A nanobody against SepF: worked problems in interface design

The target is the cell division protein SepF from Acaryochloris, possibly one domain of it. SepF is best known for helping to tether the division protein FtsZ to the membrane.

Target sequence: MDNIIPLFGTSQPEIKVVKPSSFEEAQQAVDHLKSGCLVMCNVSELPFKLAQRIIDFLSGSIDILSGDVVKVGSGVFLYSLTEIEVAGFQDQRSA

The binder is a nanobody, a single antibody domain that touches its target mainly through three loops, CDR1, CDR2 and CDR3. Residues are numbered sequentially along each chain shown.

Starting binder sequence: EVQLVESGGGVVQPGGSLRLSCVASRIGYTLRRVAWYRQTPGNQRDWLATINRRGSTTYADSVKGRFTVSRDNAKNTVYLQMNSLRPEDTALYYCRDISFGYWGQGTLVTVSS

Modelled complex:
């Protein structure tokens, strides 16, 4: 039986909050993205080199999936298969 | 840490053109969703245009038709082509990687006779 994944987006996509401690856990976050979840990845407590490697991997993965990434806090990044609308940034809406 | 760097600013006559460039300081850092802003003294930064990784663009009404944002992914560079410049376009111009929130320090554009 094949994996049952929603074929279309929903009005209330699930957000998975992940705090990976290894590269394997970061790879699991890609599976959440493929299933249509948004992924909030927190690497703020990791050593710099591991955190950077994880974010580079997820960011490259999201690029292949034609998705989007936004930094939402120090060491915290939001990944989505669809373009993330950045509300509340004062500069982006002032035009 | 990543710093964006704008270049191409200068002094130009009304009706003239300038092309601004935006690059990242870190080798290997890929610019993704990049926006251009401008700022005059005492005012907030005004959004001008945004380009995503695949080249899709949006523009503020105030510059639509005169400004064009583009990118060269092989050079990891985003451009702002400014045509038909007016004195009111005089400002400090910034690029921002809005995916990761990095700013440049700005490049000055002065439009005067």

The site on the target mixes two kinds of surface. One is acidic: D56 and D63 on helices, D68 on a strand, and E83 and E85 in a loop. The other is greasy: I55, V69 and F77 form one patch, and V86 and F89 lie in the loop beyond the glutamates. In the starting model, binder R32 and R53 form salt bridges with target D63, binder R33 pairs with target D68 and E83, and binder F100 packs against target I55, V69 and F77. Structures and binding effects alike are computed here, not measured, so experiments could tell a different story.

Each mutant below is compared with the parent, meaning the best design so far.

Problem: Two CDR2 residues of the starting design change together. T50F swaps a small polar side chain for a large aromatic one, and S56R swaps a small polar one for a long, positively charged one. What happens to binding?

Solution: The double mutant T50F, S56R is more likely to bind, by the model, and becomes the parent. Neither T50 nor S56 has a steady contact with the target. In the new model F50 packs on target F89, and R56 forms salt bridges with target E83 and E85. The binder also shifts, so that binder Y37 hydrogen-bonds to the backbone of target F89 and binder W47 packs on that same ring. Aromatic against aromatic and positive against negative are both sensible matches, but the two replacements arrive together, so the gain cannot be divided between them.

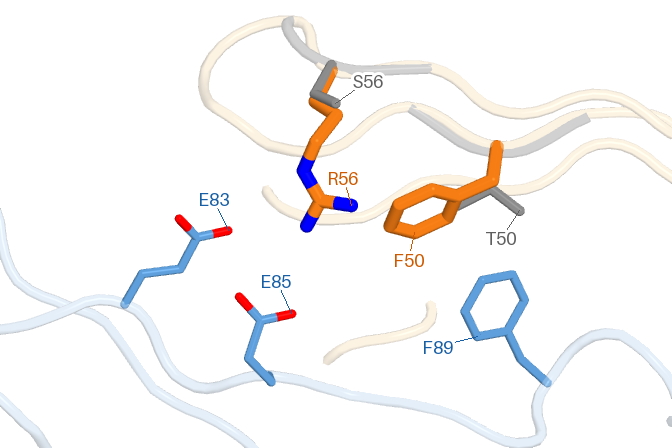
T50F and S56R in close-up, with the old side chains gray, the new ones orange and target residues E83, E85 and F89 blue; the old binder is laid onto the new pose. Each close-up shows one of several predicted models, with close polar atoms joined by dashes; the text counts only contacts that most of the models share.

Problem: N52, also in CDR2, is polar but uncharged. The replacement N52K makes it longer and positive. Is the mutant better or worse than its parent?

Solution: N52K is expected to enhance affinity, and it is carried forward. N52 makes a hydrogen bond to target E83. K52 packs on E83 and forms salt bridges with both E83 and E85, while binder R56 gives up its own salt bridge with E83. The likely reason for the gain is that a positive charge suits this acidic loop better than a neutral amide does.

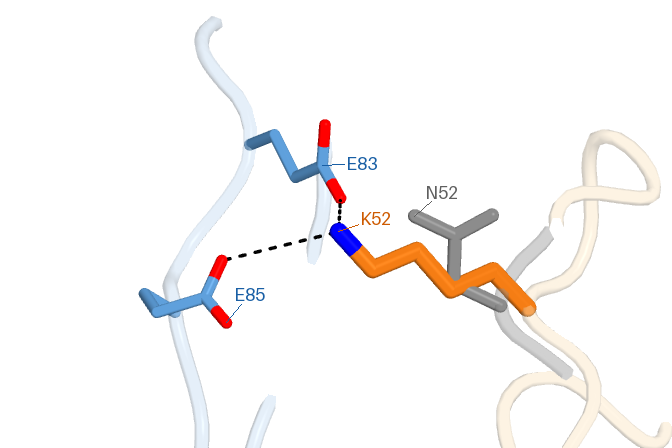
N52K in close-up, with target residues E83 and E85.

Problem: F100 sits in CDR3. F100V keeps the side chain greasy but makes it smaller and removes the ring. Does the patch beneath accept it?

Solution: F100V is predicted to diminish binding greatly, and the parent stays as it was. F100 packs on target I55, V69 and F77. With V100 the model settles on no reliable pose, so no new contacts can be read. Valine is probably too small to cover the surface that the phenylalanine ring covers.

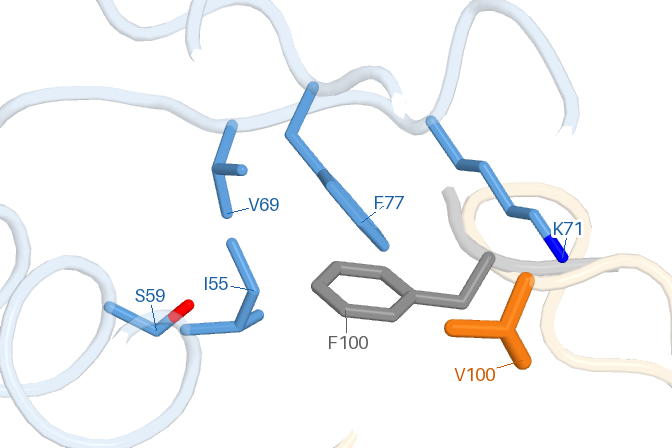
F100V in close-up, laid onto the earlier design's pose, with target residues I55, S59, V69, K71 and F77.

Problem: R96, at the start of CDR3, is long and charged. R96N leaves a short, neutral, still polar side chain. What follows?

Solution: R96N is less likely to bind, by the model, so the parent is kept. R96 hydrogen-bonds to target Q92, whereas N96 hardly reaches it. Binder S99 gains a hydrogen bond to the backbone of target V69, but this does not make up the difference. Asparagine's shorter reach is the probable cause.

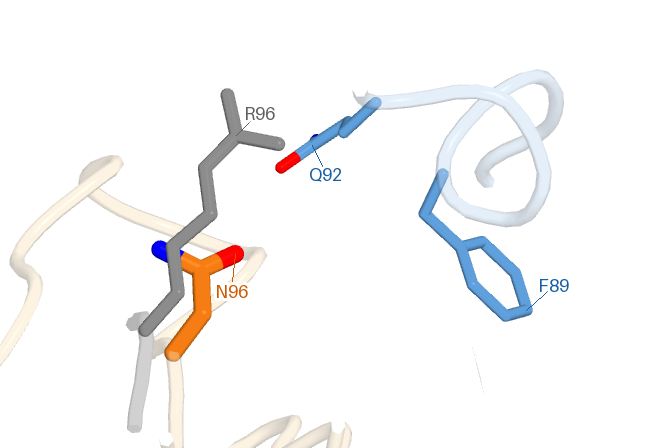
R96N in close-up, with target residues F89 and Q92.

Problem: I98L, in CDR3, exchanges two greasy side chains of equal size but different branching. Does shape alone matter here?

Solution: It seems to, since I98L is expected to reduce affinity, and the parent does not change. I98 packs on both target V86 and target F89, while L98 keeps only F89. Binder S99 again gains a hydrogen bond to the backbone of target V69, without rescuing the mutant. Leucine's different shape probably fits this spot less well.

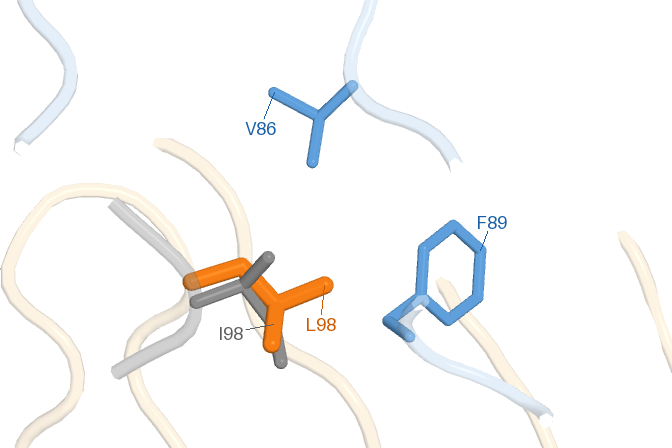
I98L in close-up, with target residues V86 and F89.

Problem: K52N restores the earlier asparagine in CDR2, and I98S puts a small polar side chain in CDR3. How does the pair fare?

Solution: The mutant K52N, I98S is far less likely to bind, by the model, and is dropped. N52 returns to a hydrogen bond with target E83 in place of the salt bridges. S98 loses the packing on target V86 and F89, and the whole pose shifts, with binder Y37 and W47 letting go of F89. Serine offers little greasy surface to this spot, which may explain part of the loss, but I98S is not tested alone.

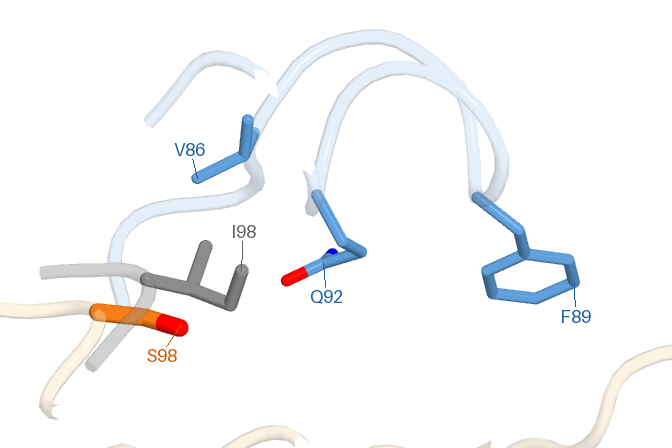
I98S in close-up, with target residues V86, F89 and Q92.

Problem: K52N comes again, now with F100Y, which adds one hydroxyl group to the CDR3 ring. Can the interface absorb both?

Solution: By the model it cannot: K52N, F100Y is predicted to diminish binding strongly, and the parent remains. N52 once more trades salt bridges for a hydrogen bond to target E83. Y100 still packs on target V69 and F77 and gains a hydrogen bond to target S59, but it loses I55. This pair alone does not show which replacement costs more.

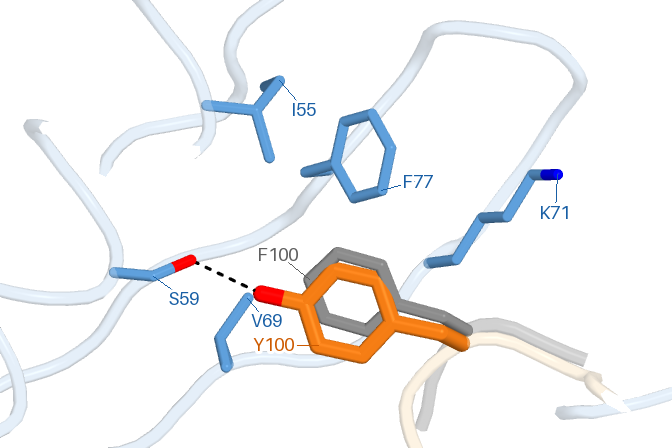
F100Y in close-up, with target residues I55, S59, V69, K71 and F77.

Problem: K52D reverses the charge at position 52 in CDR2. What does the acidic loop make of it?

Solution: K52D is expected to reduce affinity, so the parent keeps its lysine. K52 forms salt bridges with target E83 and E85, whereas D52 places a negative charge close to E83. Binder R56 regains a salt bridge with E83, which does not restore the loss. Repulsion between like charges is the natural inference.

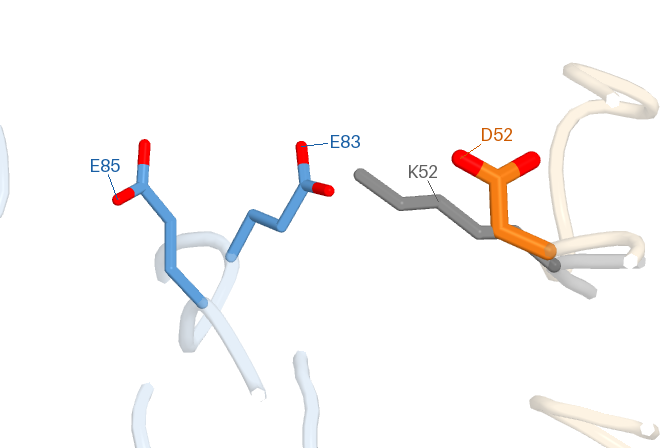
K52D in close-up, with target residues E83 and E85.

Problem: F50T undoes the aromatic replacement in CDR2, and F100Y again adds a hydroxyl in CDR3. What is left of binding?

Solution: Little, by the model: F50T, F100Y is far less likely to bind, and the parent stands. In the parent, F50 packs on target F89, and F100 on target I55, V69 and F77. The mutant has no dependable pose, so its contacts cannot be compared. Both changes make aromatic positions more polar, but their shares of the loss stay unknown here.

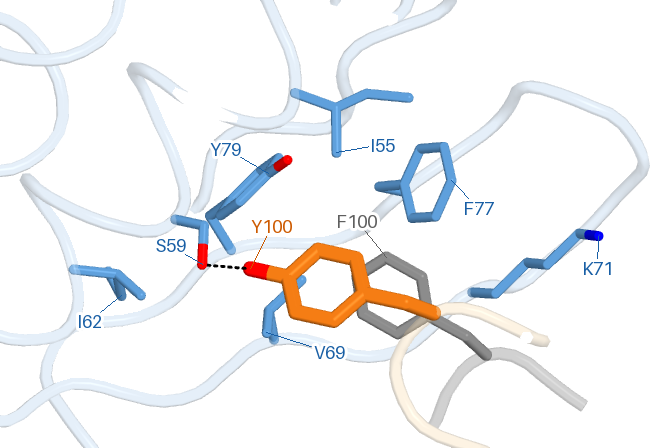
F100Y in close-up, with target residues I55, S59, I62, V69, K71, F77 and Y79.

Problem: R53, in CDR2, becomes a short greasy residue in R53V. Is the charge needed?

Solution: It appears so, as R53V is predicted to diminish binding by a wide margin and does not replace the parent. R53 forms a salt bridge with target D63. No trustworthy pose emerges for V53, but valine carries no charge with which to answer that aspartate.

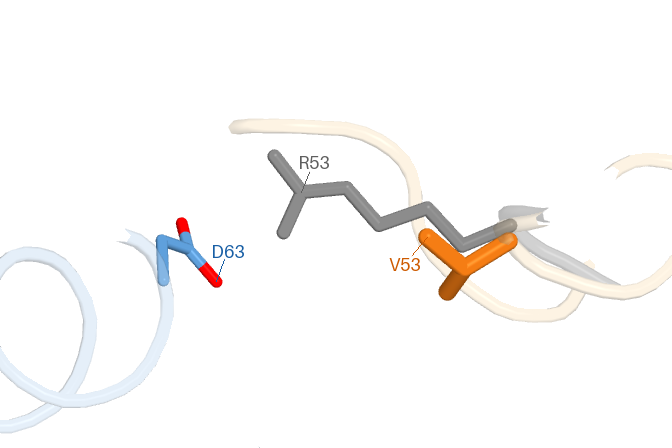
R53V in close-up, laid onto the earlier design's pose, with target residue D63.

Problem: K52R keeps the positive charge in CDR2, and I98V trims one carbon from the CDR3 side chain. Both look mild. Are they?

Solution: Not to the model, which expects K52R, I98V to reduce affinity greatly; the parent is unchanged. R52 keeps the packing on target E83 and the salt bridges with E83 and E85. V98 holds target F89 but loses V86, and binder R33 also stops packing on V86. The lost greasy contact may contribute, but the pair does not settle which replacement is to blame.

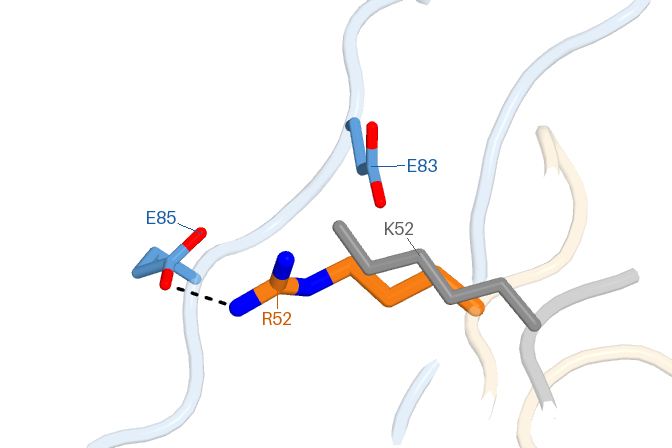
K52R in close-up, with target residues E83 and E85.

Problem: R53E reverses a charge in CDR2, while F100L swaps the CDR3 ring for a greasy side chain without one. What is the joint effect?

Solution: The mutant R53E, F100L is much less likely to bind, by the model, and is set aside. The parent's salt bridge from R53 to target D63 and its F100 packing have no readable counterparts, because the pose is unreliable. A glutamate facing D63 would be expected to repel it, though the loss belongs to the pair.

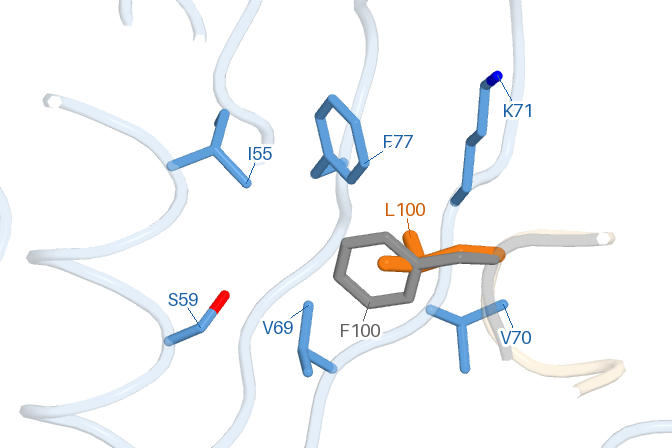
F100L in close-up, laid onto the earlier design's pose, with target residues I55, S59, V69, V70, K71 and F77.

Problem: Now F100L stands alone. How much does the ring itself matter?

Solution: F100L is predicted to diminish binding, plainly but less severely than the pair before it, and the parent holds. L100 packs on target K71 and F77, giving up I55 and V69. Leucine is greasy but not aromatic, and it probably covers the patch less fully.

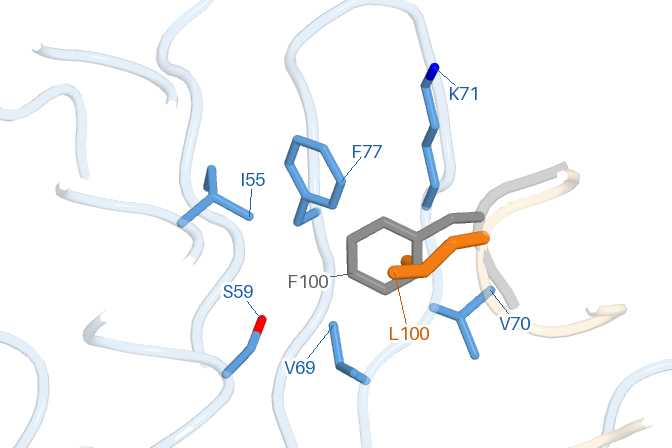
F100L in close-up, with target residues I55, S59, V69, V70, K71 and F77.

Problem: F100Y also gets a test of its own. Is the added hydroxyl harmless?

Solution: No: on its own, F100Y is expected to reduce affinity sharply, and phenylalanine stays in the parent. Y100 gains a hydrogen bond to target S59 and keeps V69 and F77, but loses I55. A polar group in a greasy setting is the likely cost, and one hydrogen bond does not repay it.

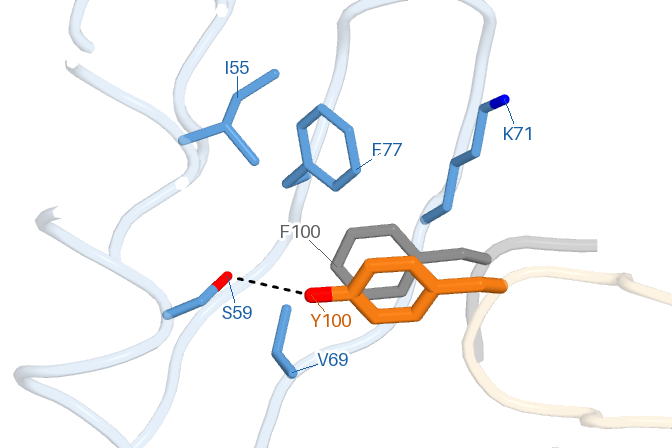
F100Y in close-up, with target residues I55, S59, V69, K71 and F77.

Problem: R32K, in CDR1, exchanges one positive side chain for another. Is charge enough?

Solution: Apparently not, since R32K is far less likely to bind, by the model, and the parent keeps its arginine. Yet K32 shows the same contacts as R32: a salt bridge with target D63 and packing on target V69. The contacts do not explain the result.

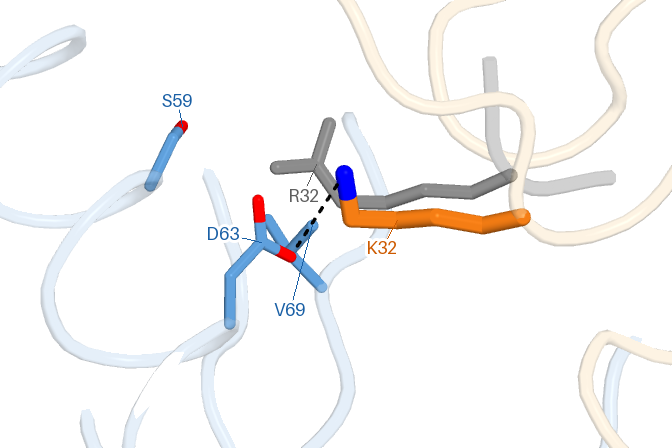
R32K in close-up, with target residues S59, D63 and V69.

Problem: Two CDR1 arginines change at once. R26Q gives a neutral polar side chain, and R32H a shorter ring that is mostly uncharged. What becomes of the mutant?

Solution: R26Q, R32H is predicted to diminish binding severely, and the parent carries on. In the parent, R26 hydrogen-bonds to target Q52 and pairs with target D56, while R32 pairs with D63. The mutant's pose is too uncertain to read. Less positive charge facing two aspartates is a fair explanation, but it cannot be assigned to either replacement.

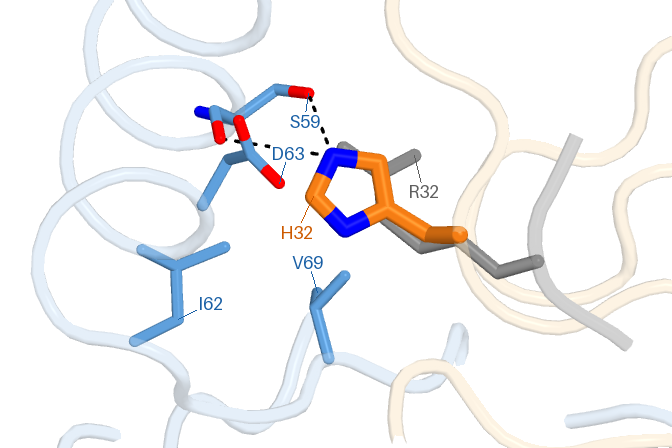
R32H in close-up, with target residues S59, I62, D63 and V69.

Problem: R96L makes the first CDR3 position greasy. Does packing make up for polarity?

Solution: It does not, by the model: R96L is expected to reduce affinity by a large amount, and R96 remains in the parent. The hydrogen bond to target Q92 gives way to packing on the same residue. A greasy side chain is probably a poor partner for a polar glutamine.

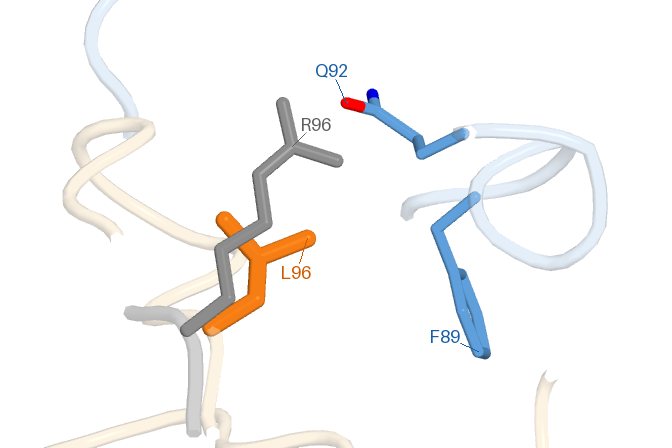
R96L in close-up, with target residues F89 and Q92.

Problem: R33K, in CDR1, is another exchange of arginine for lysine. Does it behave like the one at position 32?

Solution: It does the opposite: R33K is more likely to bind, by the model, and becomes the new parent. K33 keeps the salt bridge with target D68, the hydrogen bond to the backbone of I84 and the packing on V86, but loses a hydrogen bond to the backbone of V69. Nearby, binder A35 now packs on target F89. The positive charge is kept, but these small changes do not clearly explain the gain.

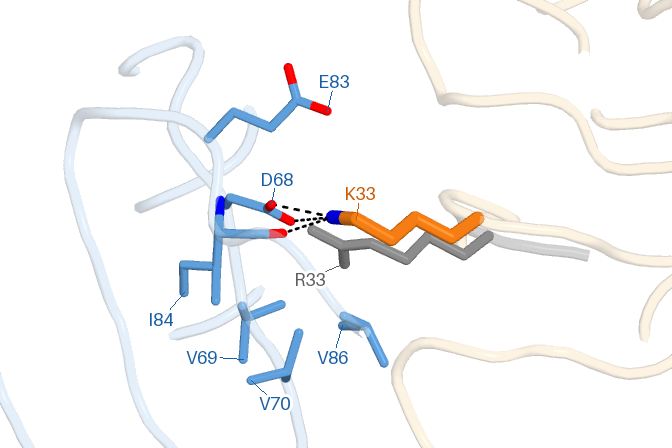
R33K in close-up, with target residues D68, V69, V70, E83, I84 and V86.

This last parent is the best design overall. It carries T50F, S56R, N52K and R33K, and is far more likely to bind than the starting design, by the model.

Final binder sequence: EVQLVESGGGVVQPGGSLRLSCVASRIGYTLRKVAWYRQTPGNQRDWLAFIKRRGRTTYADSVKGRFTVSRDNAKNTVYLQMNSLRPEDTALYYCRDISFGYWGQGTLVTVSS

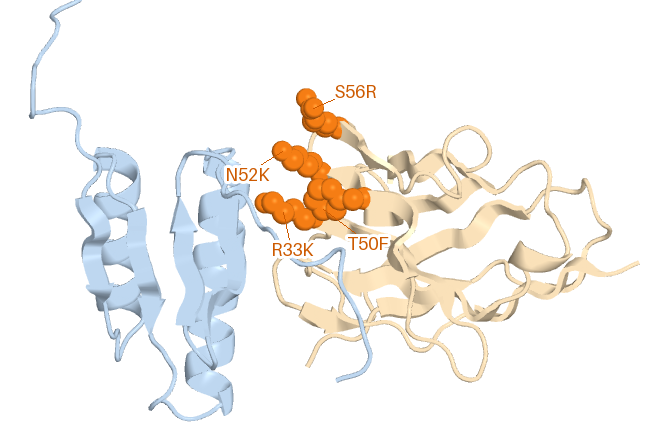
The whole final complex, with the target pale blue, the binder pale orange and the side chains that differ from the start shown as orange spheres.

What does this target want from a binder? The predictions favor positive charge against its acidic residues. Arginine suits position 53, facing target D63, where valine is costly. Arginine also suits position 32, facing the same aspartate, where even lysine does badly. At position 33, near target D68, lysine does better than arginine, so the two are not interchangeable and contacts alone do not say which to choose. Lysine at position 52 suits target E83 and E85 better than asparagine or aspartate; arginine there is tested only alongside another change. R26 faces target D56, but its own importance is unresolved.

The greasy positions call for close fit. Position 100 wants phenylalanine over target I55, V69 and F77: leucine is worse, and valine and tyrosine much worse. Position 98 favors isoleucine against target V86 and F89. Leucine is worse there, while valine and serine fail only in company. Phenylalanine at position 50 packs on target F89, but its benefit is never separated from that of R56, which has no listed contact in the final model. At position 96, arginine's hydrogen bond to target Q92 is favored over a shorter or a greasy side chain.

What to avoid, on these predictions, is negative charge near target E83, a hydroxyl on the ring at position 100, and the assumption that a similar side chain, or a preserved contact, means preserved binding.